Interviewer: A tryptophan on a helix marks this site on L-rhamnose mutarotase, from the Terrabacteria group.

The target sequence is: MGFTMSKNVVVRKAYVLSLRDGALKEYVHWHQNIWPELLQKIKEEGIAEVSLYEAAPLIFLYSEIRDPDSWKRLWESEIHKRWGEEIMSPMMEYDADGLVISQELNEIWHLEN

The starting nanobody, numbered sequentially along its chain, is: EVQLVESGGGVVQPGRSLRLSCAASGFTISSYNMHWVRQAPGKGLEWIGNIFVKGFTVYNPSLKSLVTISRDDSTNTLYLQMNSLRAEDTAIYYCARAVYVFFPLRRYYYDYWGKGTLVTVSS

Computed backbone of the complex, before any changes:
Amino acid sequence: MGFTMSKNVVVRKAYVLSLRDGALKEYVHWHQNIWPELLQKIKEEGIAEVSLYEAAPLIFLYSEIRDPDSWKRLWESEIHKRWGEEIMSPMMEYDADGLVISQELNEIWHLEN
Amino acid sequence: EVQLVESGGGVVQPGRSLRLSCAASGFTISSYNMHWVRQAPGKGLEWIGNIFVKGFTVYNPSLKSLVTISRDDSTNTLYLQMNSLRAEDTAIYYCARAVYVFFPLRRYYYDYWGKGTLVTVSS
Repeated sequence: MGFTMSKNVVVRKAYVLSLRDGALKEYVHWHQNIWPELLQKIKEEGIAEVSLYEAAPLIFLYSEIRDPDSWKRLWESEIHKRWGEEIMSPMMEYDADGLVISQELNEIWHLEN
Repeated sequence: EVQLVESGGGVVQPGRSLRLSCAASGFTISSYNMHWVRQAPGKGLEWIGNIFVKGFTVYNPSLKSLVTISRDDSTNTLYLQMNSLRAEDTAIYYCARAVYVFFPLRRYYYDYWGKGTLVTVSS
């Protein structure tokens, strides 16, 4: 994260997802103990900021990425697949199609000072 | 070579139980999130449930009381127990190996599928 961040394309992405009942404490624990290899991969793929906010069972994720494809490259990495398989997937709520109950949020207002 | 082979299908009467097996080779079944899905005649795929690497199971809410997924790590085999079978449970049943492709949405795709086993529930 150098001096030149003002020249990078920054894409803002936000999501809401649902945790399974009773999963919040474990969810917070694992985000406070993210594997070091995963943290390094997140940095390498150009994910500049990620914040998670809870209103259980809802989790709101806000991110700023340097490349429209940053999240895609992270998803496809072996370390992220392992993290998803071993750590995250048991804590999520799933719909009748086996997909995490979640939604990408539309940005309706942004202020840049 | 990764392979998944389902077995145990056949014709059963309504109200009966049936256990399907999925024999895995080319990988260790307990290292992956394993799913059962089905396809009824003329319909799309319906997710039944899955067993996570850590052994937890999650089910389609509409099927939760009727099905149980388990695995035997010593034989590298996945199971689907189905109870109180109904005519609408007639379908081809598949086991599949899942991978995550989308953080933070935890989306799956299935990179290997079995050939399927037909279950026909008919009186």

How should we read the comparisons?

Designer: All structures and binding outcomes here are computed, not measured. Each trial is made from the best design so far and compared with it.

Interviewer: What does F56H do in the nanobody's CDR2?

Designer: Predicted affinity stays about level, so F56 remains. Neither the start nor the variant settles into a reliable position on the target, leaving no contacts to compare.

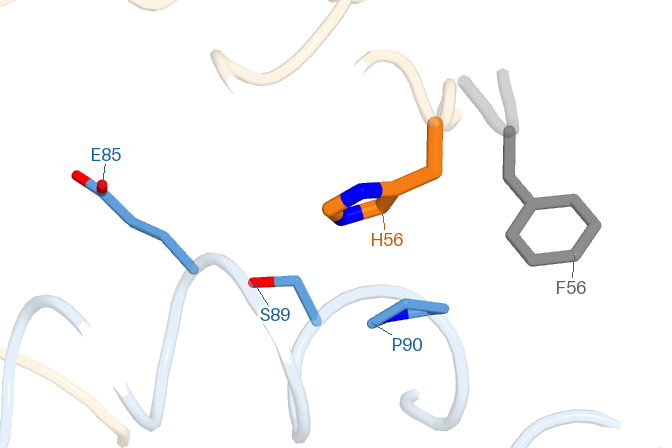
F56H near target E85, S89 and P90, with the old side chain gray, the new one orange and target residues blue. Throughout, dashed lines are the polar contacts of just the one model drawn; the description keeps to bonds found in a majority of the models.

Interviewer: And F52I+F103Y?

Designer: It comes out behind in the prediction. CDR2 loses a ring and CDR3 gains a hydroxyl, but with the placement uncertain, contacts cannot explain the result.

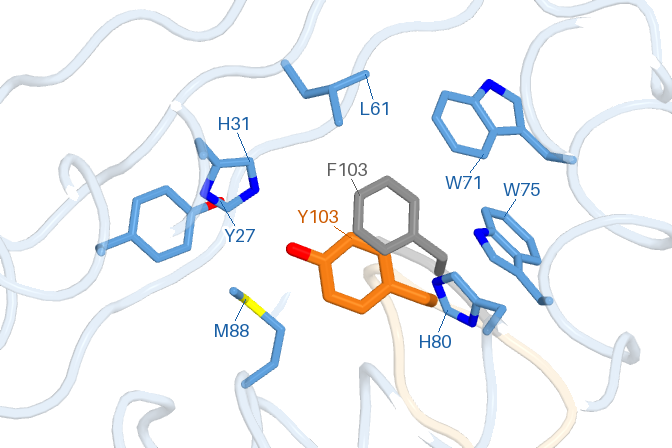
F103Y near target W75, H80 and M88.

Interviewer: What about Y32N+F52S?

Designer: Predicted affinity decreases. Aromatics in CDR1 and CDR2 become small polar residues, again without a dependable pose to interpret.

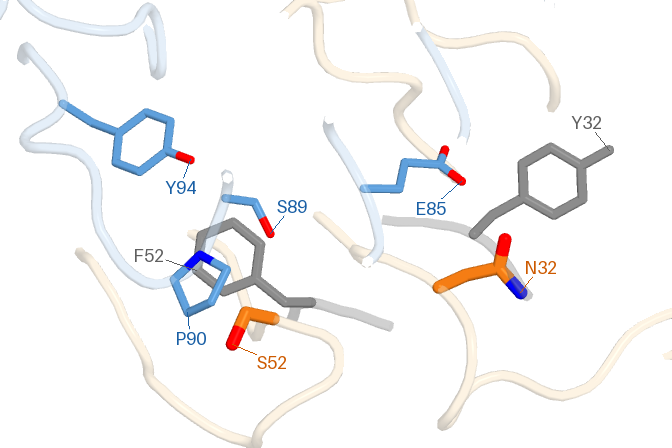
Y32N+F52S with target E85, S89, P90 and Y94.

Interviewer: Suppose the change is F52Y alone.

Designer: That also falls behind in the prediction. It adds only a hydroxyl, suggesting that position 52 prefers a plain ring, though the binding geometry remains unresolved.

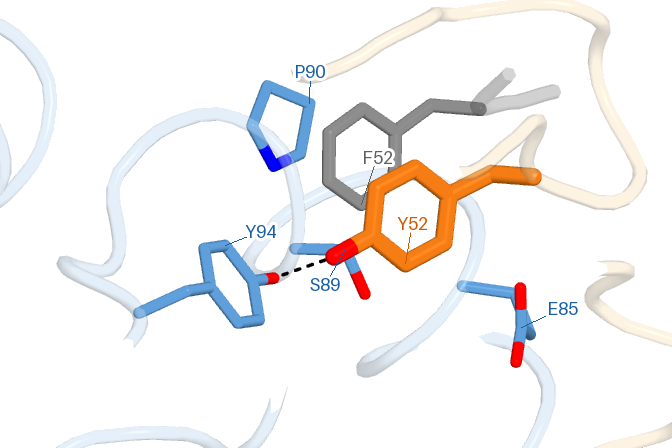
F52Y near target S89, P90 and Y94.

Interviewer: How does A98H fare?

Designer: Predicted affinity decreases, so the start is still the best design so far. Histidine may be too bulky for the base of CDR3, but no trustworthy pose supports that guess.

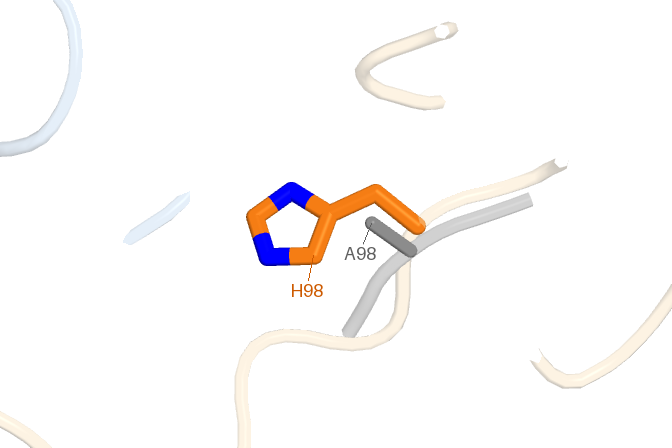
A98H, with no target residue near enough to draw.

Interviewer: What happens with P104F in CDR3?

Designer: Predicted affinity increases, and the change is kept. The nanobody now takes a credible pose, with F104 against target Y15, L17, S102 and that helical tryptophan, W75. A broad ring probably covers this largely hydrophobic patch better than proline can.

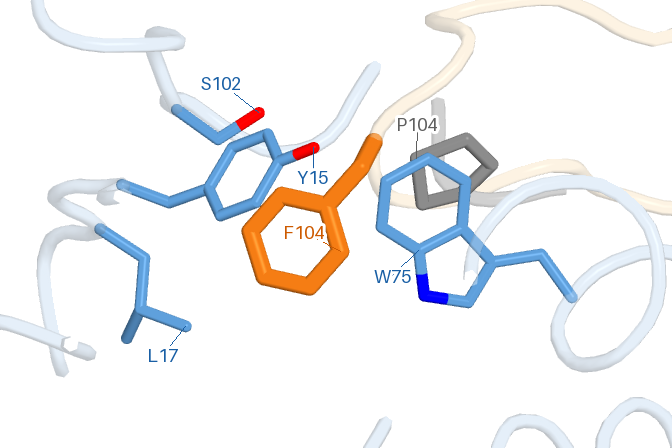
P104F with target Y15, L17, W75 and S102, the old binder laid onto the new pose.

Interviewer: And Y100F+Y108I?

Designer: The pair comes out ahead in the prediction and carries forward. Binder position 100 shifts from target K81 to G84 and E85. Position 108 gives up a hydrogen bond to the target's D97 backbone, keeps L99 and adds G98. Elsewhere, binder V101 gains contact with target W75 as L105 loses it, and binder R106 loses its hydrogen bond to the target's V100 backbone. Nonpolar side chains may fit these surfaces better, but neither change can take the credit alone.

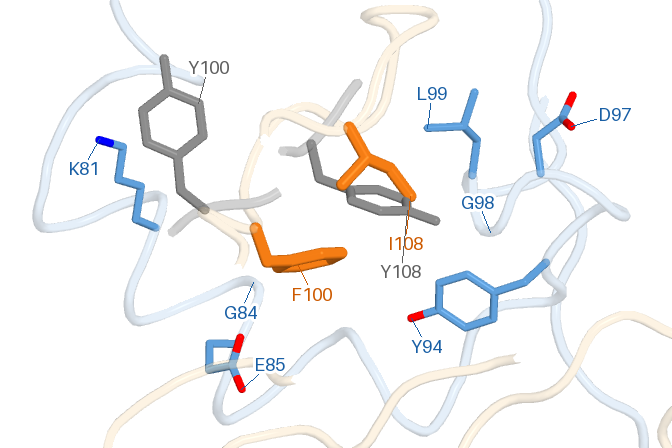
Y100F+Y108I with target K81, G84, E85, D97, G98 and L99.

Interviewer: What does F102R do?

Designer: Predicted affinity decreases. F102 has no consistent target contact in this design, whereas arginine lies against target W75 and forms a salt bridge with E76. Binder F100 picks up target K81, but binder V101 leaves W75. The salt bridge may not repay the cost of rearranging the loop.

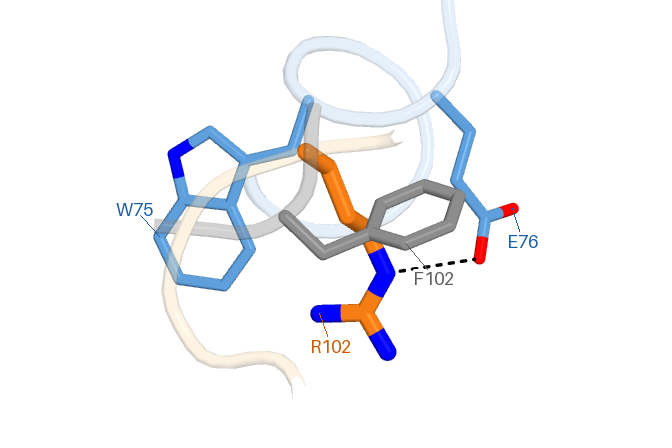
F102R beside target W75 and E76.

Interviewer: How about R106F+R107M?

Designer: It lands far behind in the prediction. Both CDR3 arginines only graze target L99, so their contacts do not explain why the variant loses its reliable pose. Removing positive charge near an acidic site might contribute.

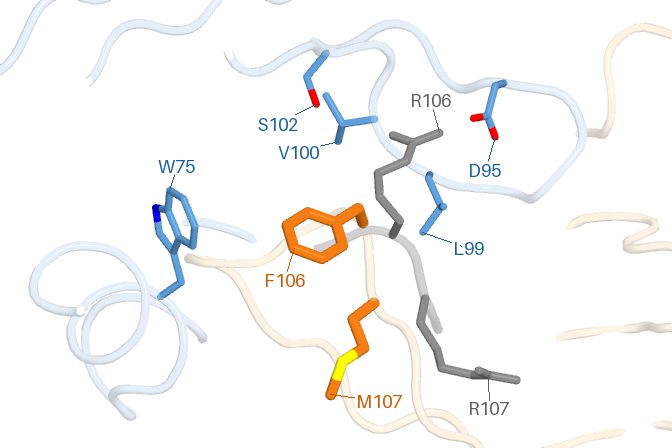
R106F+R107M laid onto the earlier design's pose, with target D95, L99 and V100.

Interviewer: And F103G+Y109E?

Designer: Predicted affinity increases, making this the best design so far. F103 rests on target V100, while its glycine replacement merely brushes W75. Position 109 has no stable contact either way. The gains lie elsewhere in CDR3: F100 reaches target S89, L105 returns to target W75, and R106 regains its hydrogen bond to the target's V100 backbone. Glycine may let its neighbors seat better, though its effect cannot be separated from the glutamate's.

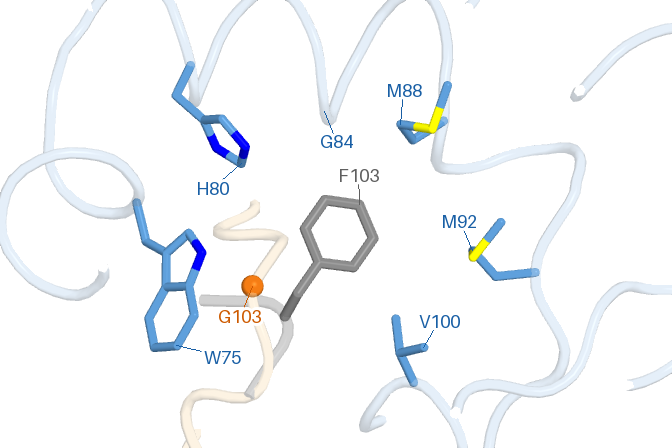
F103G with target W75, H80, M88, M92 and V100.

Interviewer: What comes of F100I+F102N?

Designer: A large decrease in predicted affinity. In the best design so far, F100 spans target G84, E85, S89 and Y94, and F102 now nestles among target H80, M88, M92 and V100. Isoleucine only skims K81 and E85, and asparagine retains just H80. Binder V101 also loses target K81, and binder R106 its hydrogen bond to S102. The smaller side chains probably leave space that the rings fill.

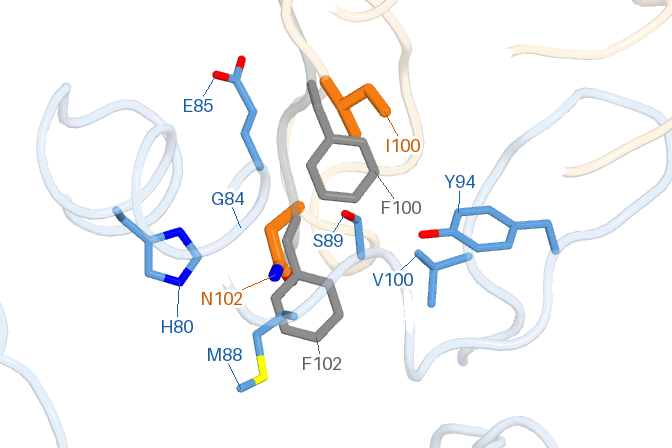
F100I+F102N with target H80, E85, M88 and Y94.

Interviewer: And F102Y+R106Y?

Designer: Predicted affinity decreases sharply, and no convincing pose remains. By this stage binder R106 forms a salt bridge with target D95, lies along L99, and hydrogen bonds to S102 and the V100 backbone. Tyrosine is unlikely to reproduce that network, and a hydroxyl at binder position 102 may sit poorly among methionines. Either could be responsible.

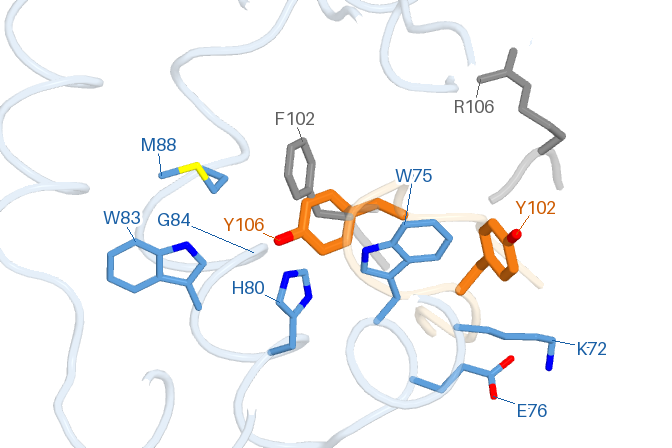
F102Y+R106Y laid onto the earlier design's pose, with target W75, E76, H80 and M88.

Interviewer: What about F104P+I108Y, which restores the starting residues there?

Designer: It comes out far behind in the prediction. Proline keeps target Y15 and W75 but loses S102. Tyrosine stays on target L99 and trades packing against G98 for hydrogen bonds to the D97 and G98 backbone. Binder F100 and V101 lose target S89 and K81, respectively. The added hydrogen bonds apparently do not offset the lost packing.

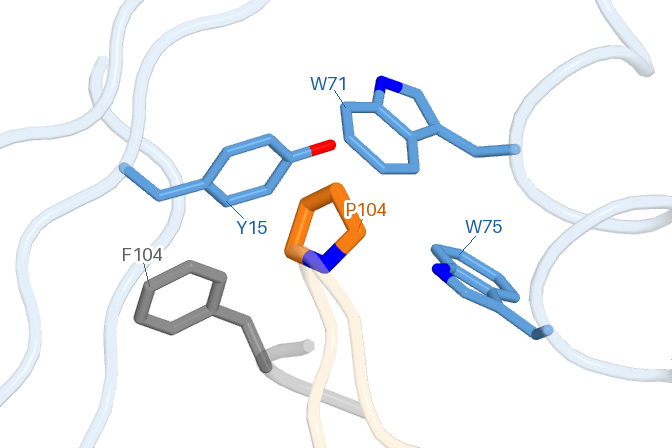
F104P with target Y15, W71 and W75, the old binder laid onto the new pose.

Interviewer: In CDR2, what does F52T+K54F do?

Designer: Predicted affinity decreases greatly, and the nanobody docks differently. F52 ordinarily meets target S89 and Y94, with K54 against target E86. In the variant, threonine hardly reaches target V100 and S102, while F54 sits on target Y15, L17, L61 and W75. The new ring may compete for the patch that binder F104 uses.

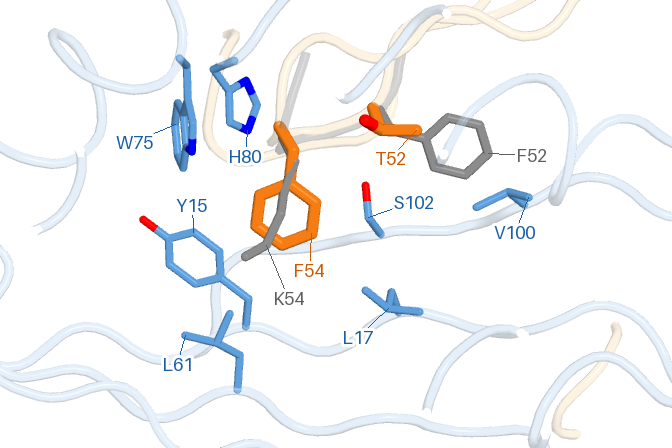
F52T+K54F with target Y15, L17, L61 and W75, the old binder laid onto the new pose.

Interviewer: And K54Y+F104L?

Designer: This falls behind in the prediction. Tyrosine keeps target E86 and adds a hydrogen bond to it, and leucine touches the same target residues as F104, so the contacts offer no clear explanation. Losing lysine's charge or phenylalanine's flat surface could matter.

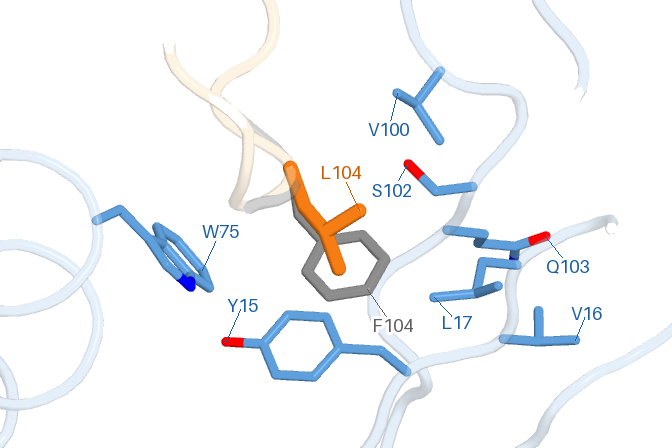
F104L with target Y15, L17, W75 and S102.

Interviewer: How does F52S+I108L compare?

Designer: Predicted affinity decreases steeply, and the placement becomes uncertain. Serine removes the ring lying against target S89 and Y94, while leucine alters the branching beside target G98 and L99. Every variant replacing F52 fares worse, which points toward the serine without clearing the leucine.

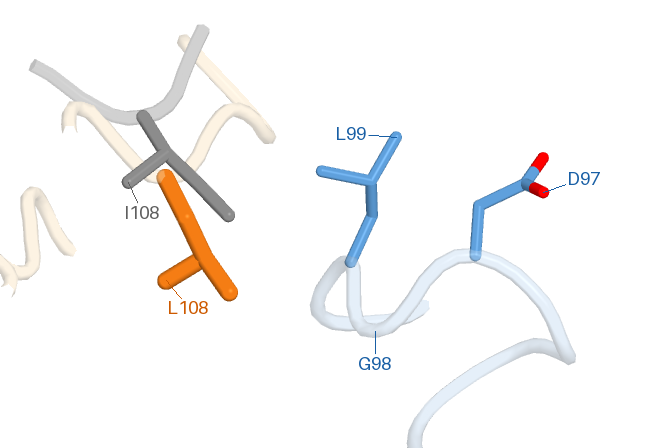
I108L beside target D97, G98 and L99.

Interviewer: What about N33Y+F104V?

Designer: It ends up far behind in the prediction. In CDR1, N33 hydrogen bonds to target E85, whereas tyrosine makes only glancing contact with E85 and G98. Valine keeps target Y15, W75 and S102 and adds Q103. Meanwhile, binder R106 abandons target D95, L99 and the V100 backbone for a salt bridge with E76. That displacement may be the cost, and either change could cause it.

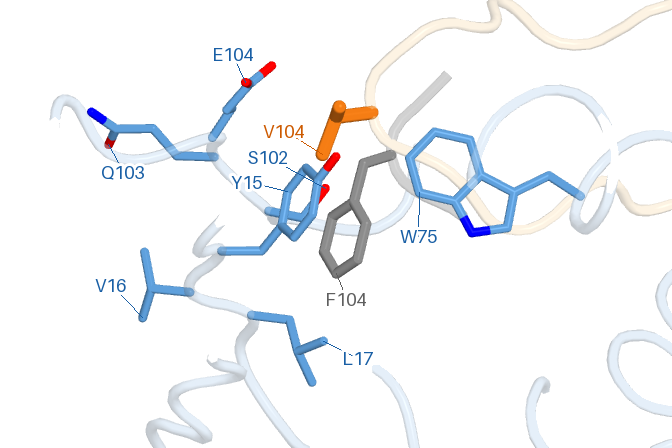
F104V with target Y15, W75, S102 and Q103.

Interviewer: Which design ranks highest overall?

Designer: The one carrying Y100F+F103G+P104F+Y108I+Y109E. It comes out far ahead of the start in the prediction, with moderate confidence in its modelled interface.

Its sequence is: EVQLVESGGGVVQPGRSLRLSCAASGFTISSYNMHWVRQAPGKGLEWIGNIFVKGFTVYNPSLKSLVTISRDDSTNTLYLQMNSLRAEDTAIYYCARAVFVFGFLRRIEYDYWGKGTLVTVSS

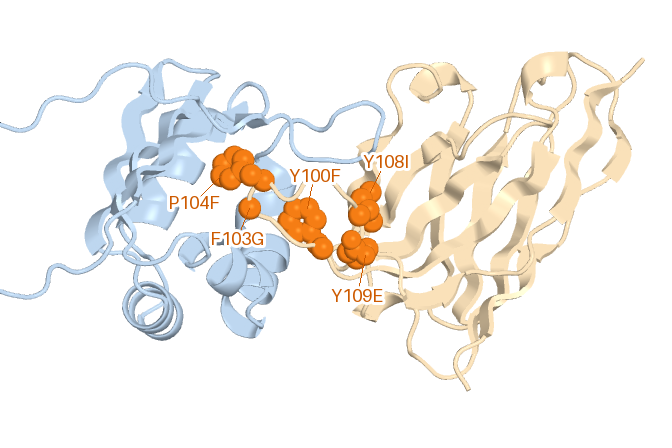
The whole final complex, with the target pale blue, the binder pale orange and side chains that differ from the start as orange spheres.

Interviewer: So what does this target want from a binder?

Designer: The predictions favor a CDR3 that presents phenylalanines. The clearest case is F104 against target Y15 and W75, joined by F102 among target H80, M88 and M92, and F100 along target G84, E85, S89 and Y94. They also favor arginine at 106 for target D95 and the V100 backbone, and isoleucine at 108 against target G98 and L99. Glycine at 103 with glutamate at 109 seems to help indirectly.

Outside CDR3, the favored design puts F52 against target S89 and Y94, and polar N33 and K54 against target E85 and E86. Framework residues W47, N60 and P61 meet the target loop around A96, though no trial tests them.

The predictions argue against replacing binder F52, shrinking the rings at 100, 102 and 104, making 102 polar, or putting an aromatic at 106. Much of this evidence comes from paired changes, but it suggests that an extra hydrogen bond or salt bridge is a poor trade when existing packing is lost.